Point mutations in a nanobody against a bacterial HTH arsR-type domain-containing protein

The target was a bacterial HTH arsR-type domain-containing protein, modeled with this sequence: MENIVDIMKALSDETRLRIINLLFIKDLCVCDIVETLEITQTKASRHLKYLKNAGLVEDRKKAQWVYYSAVRNTNNKFIDSLIHENIRSKEPYKSDLSNLEAWIIRKDIECD

The starting binder was this nanobody, numbered sequentially like the target: QVQLQESGGGLVQAGGSLRLSCAASGRISSNAVMGWFRQAPGKEREFVAAIRMSSGTIYDADSVKGRFAISRDNAKNTVYLQMNSLKPEDTAVYYCAAVQISGTGSSLRLERYWGQGTQVTVSS

Folding the sequences together gives this model.
């Protein structure tokens, strides 16, 4: 079980909230996050590492790419409520979801 | 689940026009993004154009900008691709695609669907 203070610290950053919001609806690689959020790859990777160290995301290798997924367990159920009830309908998080759809429709294959 | 049905493909001479249609059925969202990819023989599939069904926001590839126009009919859950000034290089199988976020609460997920494809052949 992850330390609750570490979880709260990980969620106290807008970029990390934007990332976790996306990962709750789709597993993504770094390039998906870069394209959707319009941030640098270095920034995306740093925040993903922070989220992974806090136990909020996990990674796996698929072909030549690393994919990230949100960890879903009873300890993280309050995060679902936070996102669903408090941020998904508000900017920038609402636009982030629309931009993800726009990226995925243009993307032919998993990350290149 | 969503099903996509393409129509309107065929053979046309260079400089000609064709209009492709793609009708979505099943659990299609009014906020879906729908559009077209194409794949020529021996080449990778490439994005052509897409439209957000709710707002009408258009995304198109530079290679077809000014020649192809995407549009939608929300009442029919249908997207159209008007292809003008066709070139032999436009010869490909054209695939309809749709992307949407569906579900509720913690079960929201992003889904992508493909049609079966329709052949467009442009003769010189």

All structures and binding changes reported here were predicted by computation, and none was measured.

The first candidate carried R112E in CDR3, where the binder's arginine lay against target I104 and hydrogen-bonded to the backbone of I104, K107 and D108. Predicted binding with R112E was far weaker than for the starting design, which remained the running best. The variant could not be placed reliably on the target. Glutamate cannot donate hydrogen bonds to backbone carbonyls as arginine does, which probably accounted for the loss.

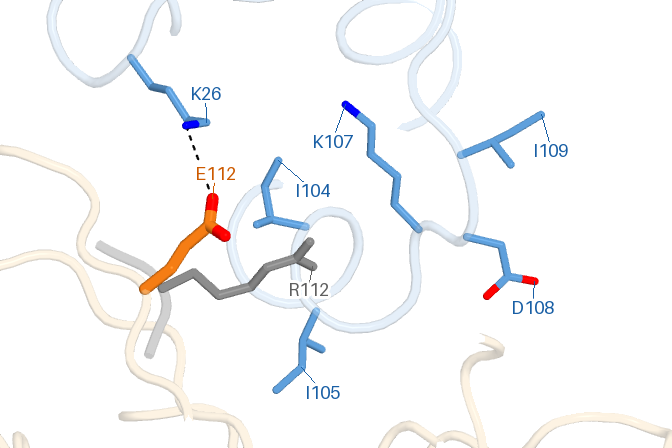
Binder mutation R112E, with the old side chain in gray, the new one in orange and target residues including I104, K107 and D108 in blue. The close-ups each come from a single predicted structure, whose polar contacts are dashed; some don't hold up in repeat predictions, and the text doesn't count them.

V33F enlarged a binder CDR1 residue that touched only target I105. When V33F was modeled, the complex was stabilized, and this candidate became the running best. F33 reached target E101 and A102 as well as I105, and binder R52 gained a hydrogen bond to target S98. The larger side chain probably helped by covering more of this target helix.

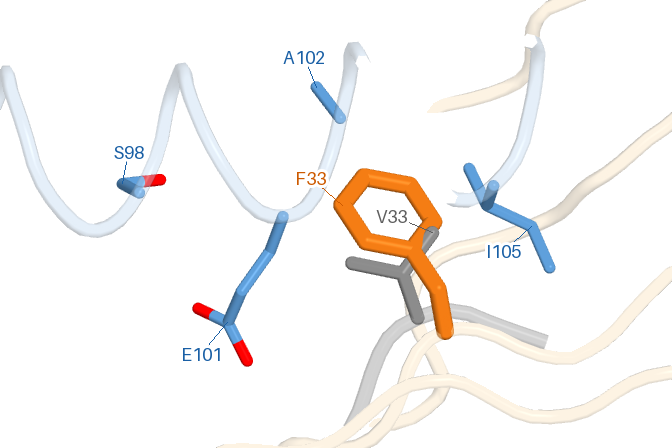
Binder mutation V33F beside target S98, E101, A102 and I105.

G105L added a side chain to a binder CDR3 glycine that only grazed target H84 and R88. Due to G105L, the predicted interaction was severely undermined. The leucine rested against H84 and binder L108 reached target I25, but the backbone hydrogen bond between binder L110 and I25 was lost. The added bulk may have shifted the loop.

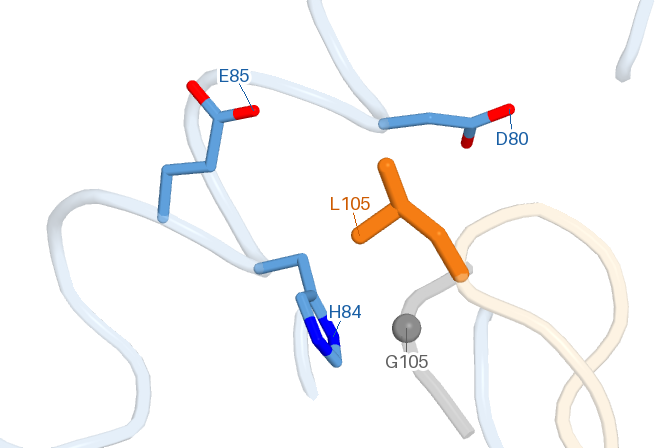
Binder mutation G105L beside target D80, H84 and E85.

L108M replaced a binder CDR3 leucine that lay against target R88. Given L108M, the nanobody was expected to bind far worse than the running best. No dependable arrangement of the complex emerged, so the contacts did not explain why such a conservative exchange cost so much.

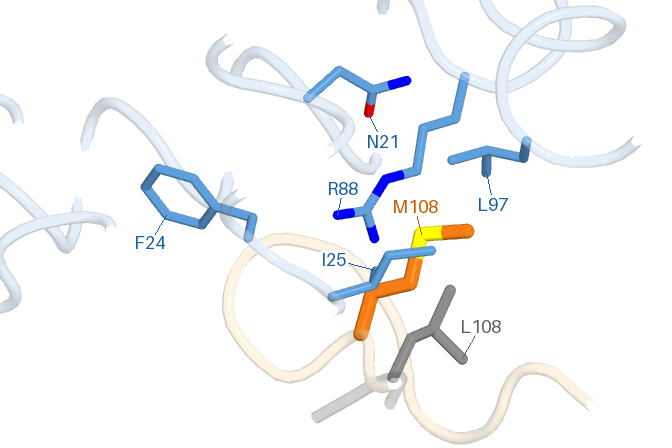
Binder mutation L108M, overlaid on the earlier design's pose, near target F24, I25, R88 and L97.

I101P altered a binder CDR3 isoleucine that contacted target I25, L97 and E101 and hydrogen-bonded to that glutamate through its backbone. Against the running best, predicted binding with I101P was far weaker. The proline kept only marginal contact with target E101, although binder L108 reached target I25. Proline lacks both a backbone NH and the reach of isoleucine, and both differences probably mattered.

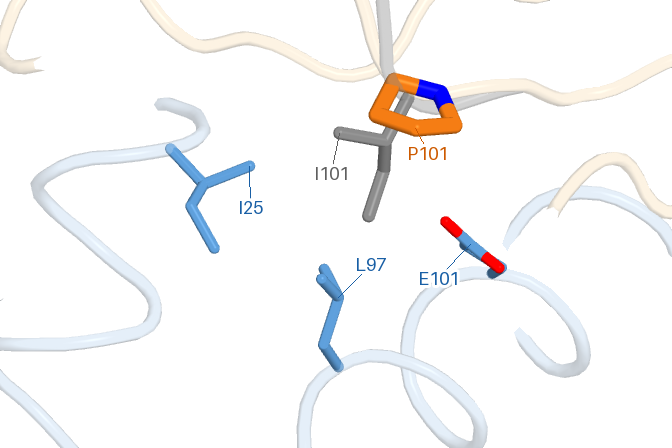
Binder mutation I101P beside target I25, L97 and E101.

G105K placed lysine at the binder glycine that skimmed target H84 and R88. When G105K was modeled, the complex was greatly destabilized. The lysine touched H84 and formed a backbone hydrogen bond to it, but binder R52 and L110 lost their hydrogen bonds to the backbone of target S98 and I25, respectively. Leucine had also broken the L110 bond, suggesting that the loop relied on glycine's small size or flexibility.

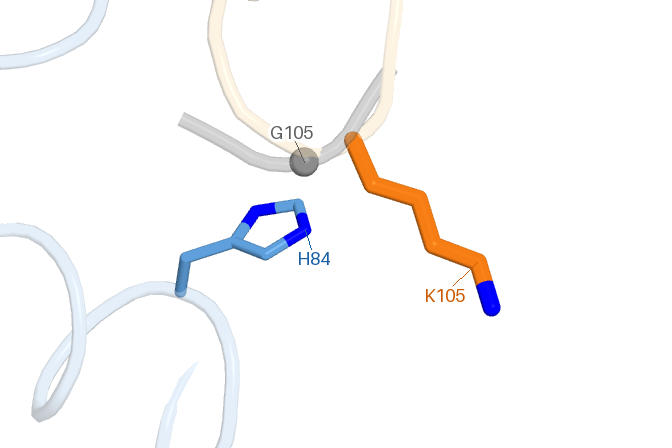
Binder mutation G105K beside target H84.

S106D changed a binder CDR3 serine that sat against target D80. Due to S106D, the computed interaction was badly undermined. The variant's position on the target was uncertain, but repulsion between the new aspartate and D80 was a plausible cause.

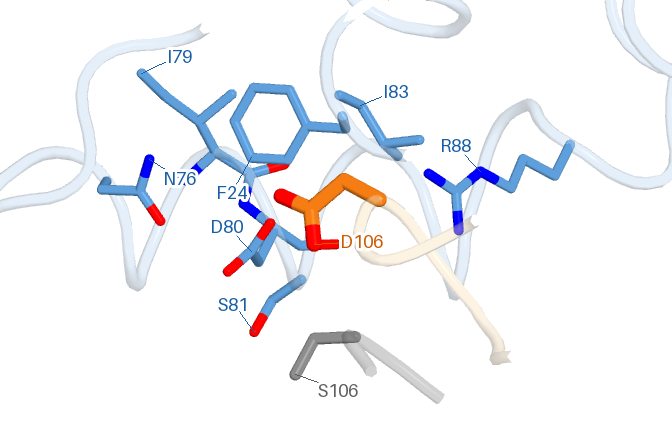
Binder mutation S106D, overlaid on the earlier design's pose, near target residues including F24, D80 and R88.

F33L exchanged the binder phenylalanine that covered target E101, A102 and I105. Given F33L, the nanobody was expected to bind about as well as the running best, and F33 was retained. Leucine touched the same residues, although binder R52 lost a hydrogen bond to target S98. A hydrophobic side chain larger than valine therefore seemed sufficient, with or without an aromatic ring.

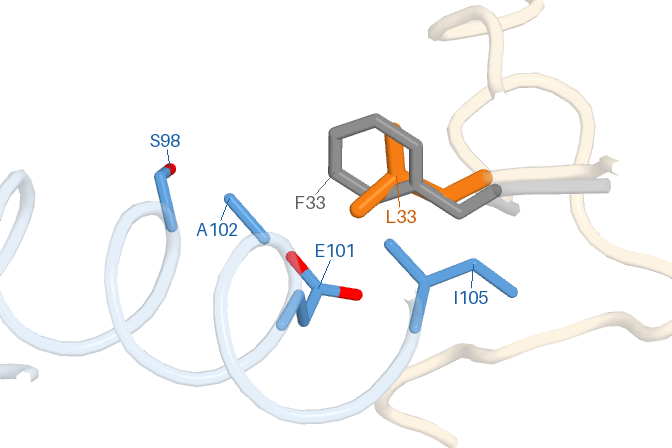
Binder mutation F33L beside target S98, E101, A102 and I105.

L108E put a negative charge in place of the binder leucine next to target R88. Compared with the running best, predicted binding with L108E was stronger, and the mutation was carried forward alongside V33F. The glutamate formed a salt bridge with R88 and a hydrogen bond to target H84, while binder I101 lost its backbone hydrogen bond to target E101. Matching the arginine with an opposite charge apparently outweighed that loss.

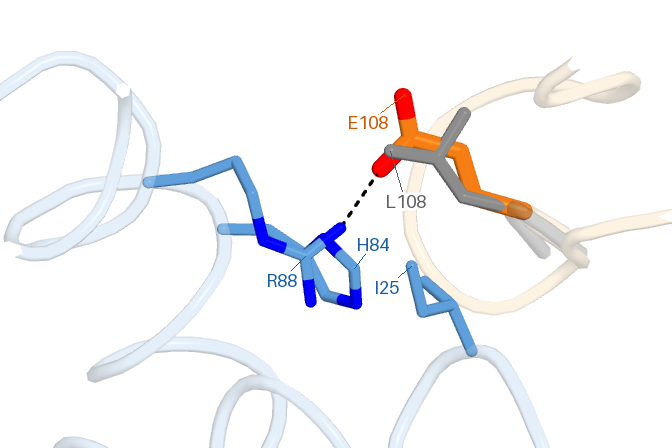
Binder mutation L108E beside target I25, H84 and R88.

R112Y replaced the binder arginine that now lay against target I104 and hydrogen-bonded to the backbone of I104 and K107. When R112Y was modeled, the complex was much less stable than that of the running best. Tyrosine still touched I104 but made none of those hydrogen bonds. Together with R112E, this suggested that the position depended on donating hydrogen bonds to the carbonyls at the end of the target helix.

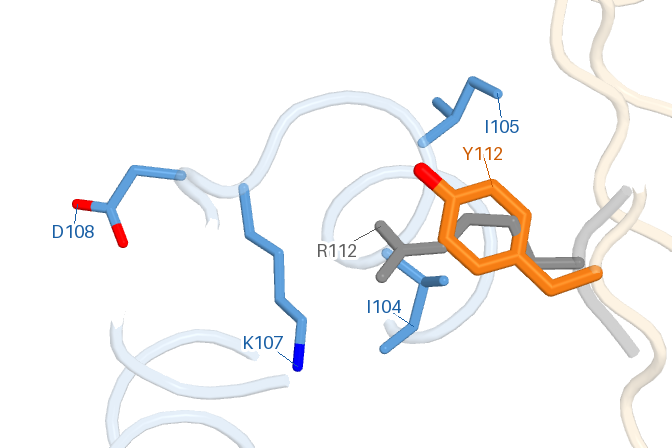
Binder mutation R112Y beside target I104, I105, K107 and D108.

R52G removed a binder CDR2 side chain that hydrogen-bonded to target S98 and formed a salt bridge with target E101. Due to R52G, the predicted interaction was undermined. Glycine made no consistent contact with the target, although binder I101 regained its backbone hydrogen bond to E101. That bond was apparently too little to replace the arginine's polar contacts.

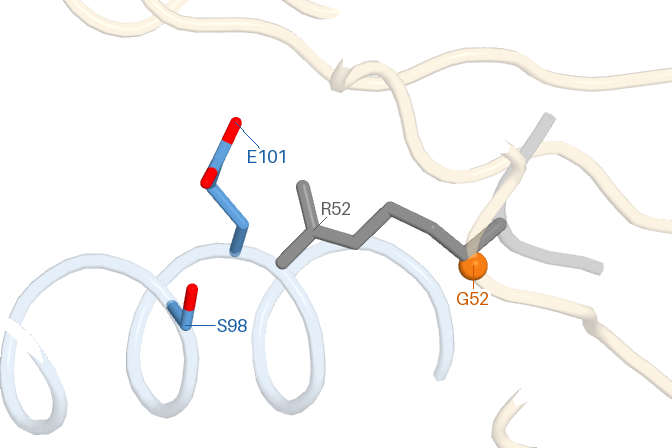
Binder mutation R52G beside target S98 and E101.

A50L enlarged a binder CDR2 alanine that touched target I105. Given A50L, the nanobody was expected to bind far worse. Leucine kept that contact and binder A97 joined it, but binder F33, F37 and Y59 lost contact with target I105, K107 and R106, respectively. The larger residue probably crowded the space occupied by I105 and displaced the helix.

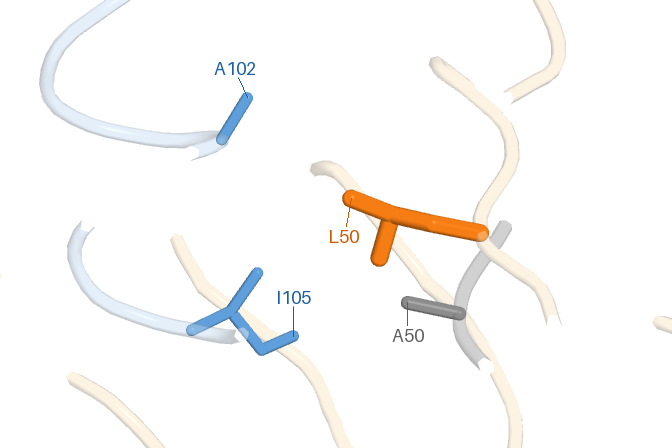
Binder mutation A50L beside target A102 and I105.

L110F altered a binder CDR3 leucine that sat among target I25, K26, L100, E101 and I104 and shared a backbone hydrogen bond with I25. Relative to the running best, predicted binding with L110F was far weaker. Phenylalanine had the same neighbors, and binder F37 reached target D108, but the backbone bond disappeared, as did the contact of binder R109 with target I25. The ring was probably too bulky to let the loop seat closely.

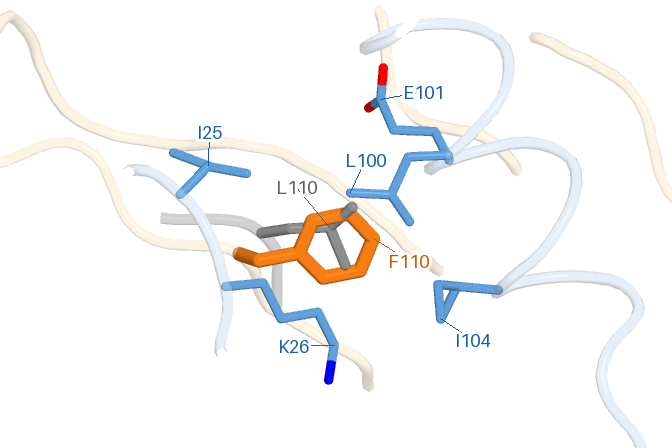
Binder mutation L110F beside target I25, K26, L100, E101 and I104.

I101N substituted a polar residue for the binder isoleucine lying against target I25, L97 and E101. When I101N was modeled, the complex was destabilized. Asparagine only brushed I25 and E101 and no longer reached L97, while binder E108 gained contact with I25. As with proline, the loss of hydrophobic packing was a likely cause.

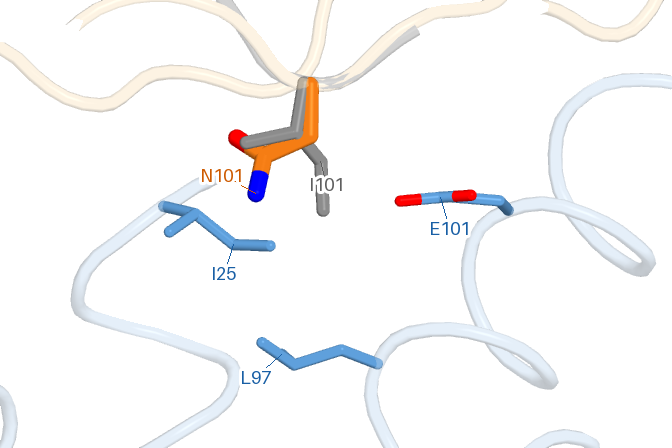
Binder mutation I101N beside target I25, L97 and E101.

R52N introduced a shorter, neutral side chain at the binder arginine that engaged target S98 and E101. Due to R52N, the modeled interaction was undermined. Like glycine, asparagine held no lasting contact with the target, implying that polarity alone could not stand in for arginine's length and charge.

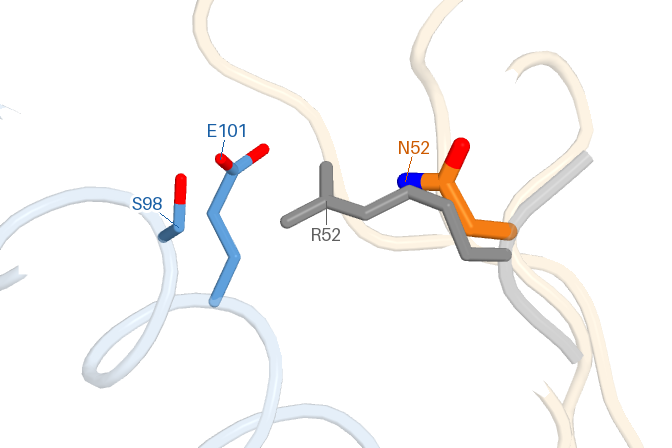
Binder mutation R52N beside target S98 and E101.

Y59N replaced a binder CDR2 tyrosine that rested on target A102 and R106. Given Y59N, the nanobody was expected to bind worse than the running best. Asparagine did not reliably touch the target, probably because it was too short to span the distance covered by the ring.

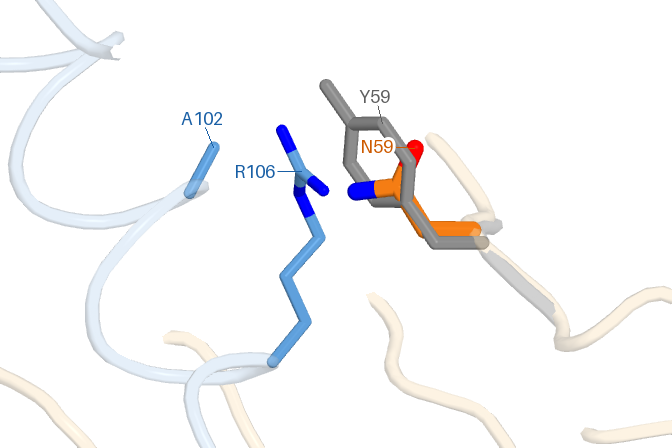
Binder mutation Y59N beside target A102 and R106.

The best design overall combined V33F and L108E. Its interface was modeled with confidence, and it was predicted to bind far better than the starting nanobody.

Its sequence was: QVQLQESGGGLVQAGGSLRLSCAASGRISSNAFMGWFRQAPGKEREFVAAIRMSSGTIYDADSVKGRFAISRDNAKNTVYLQMNSLKPEDTAVYYCAAVQISGTGSSERLERYWGQGTQVTVSS

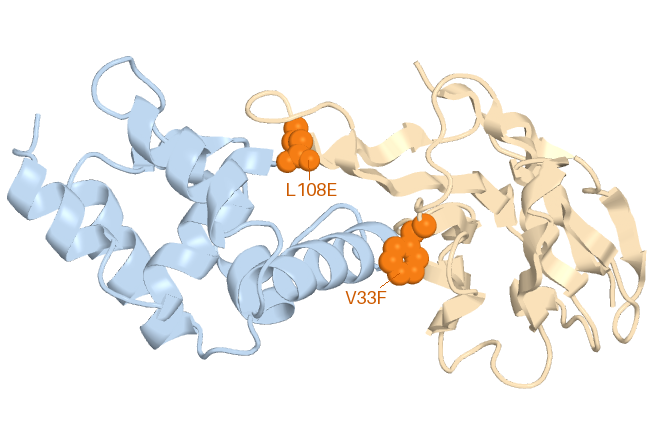
The whole final complex, with the target in pale blue, the binder in pale orange and the side chains introduced by V33F and L108E as orange spheres.

Taken together, the predictions favored a binder that enclosed target I105 and its helix in a close-fitting hydrophobic surface. This called for phenylalanine or leucine at binder position 33, a small residue at 50 and the large ring of Y59, with further contacts from binder F37, F47 and V99, which were not varied. Arginine was favored at binder position 52, where it paired with target S98 and E101, and at 112, where it bonded to the backbone at the end of the helix.

Elsewhere in the binder's CDR3, the predictions favored aliphatic I101 and L110 against the patch around target I25, glycine at 105, serine over aspartate at 106, and glutamate at 108 facing target H84 and R88. They disfavored added bulk at binder positions 50, 105 and 110, proline or asparagine at 101, methionine at 108, a negative charge beside target D80, and replacements that gave up the contacts of binder R52, Y59 or R112.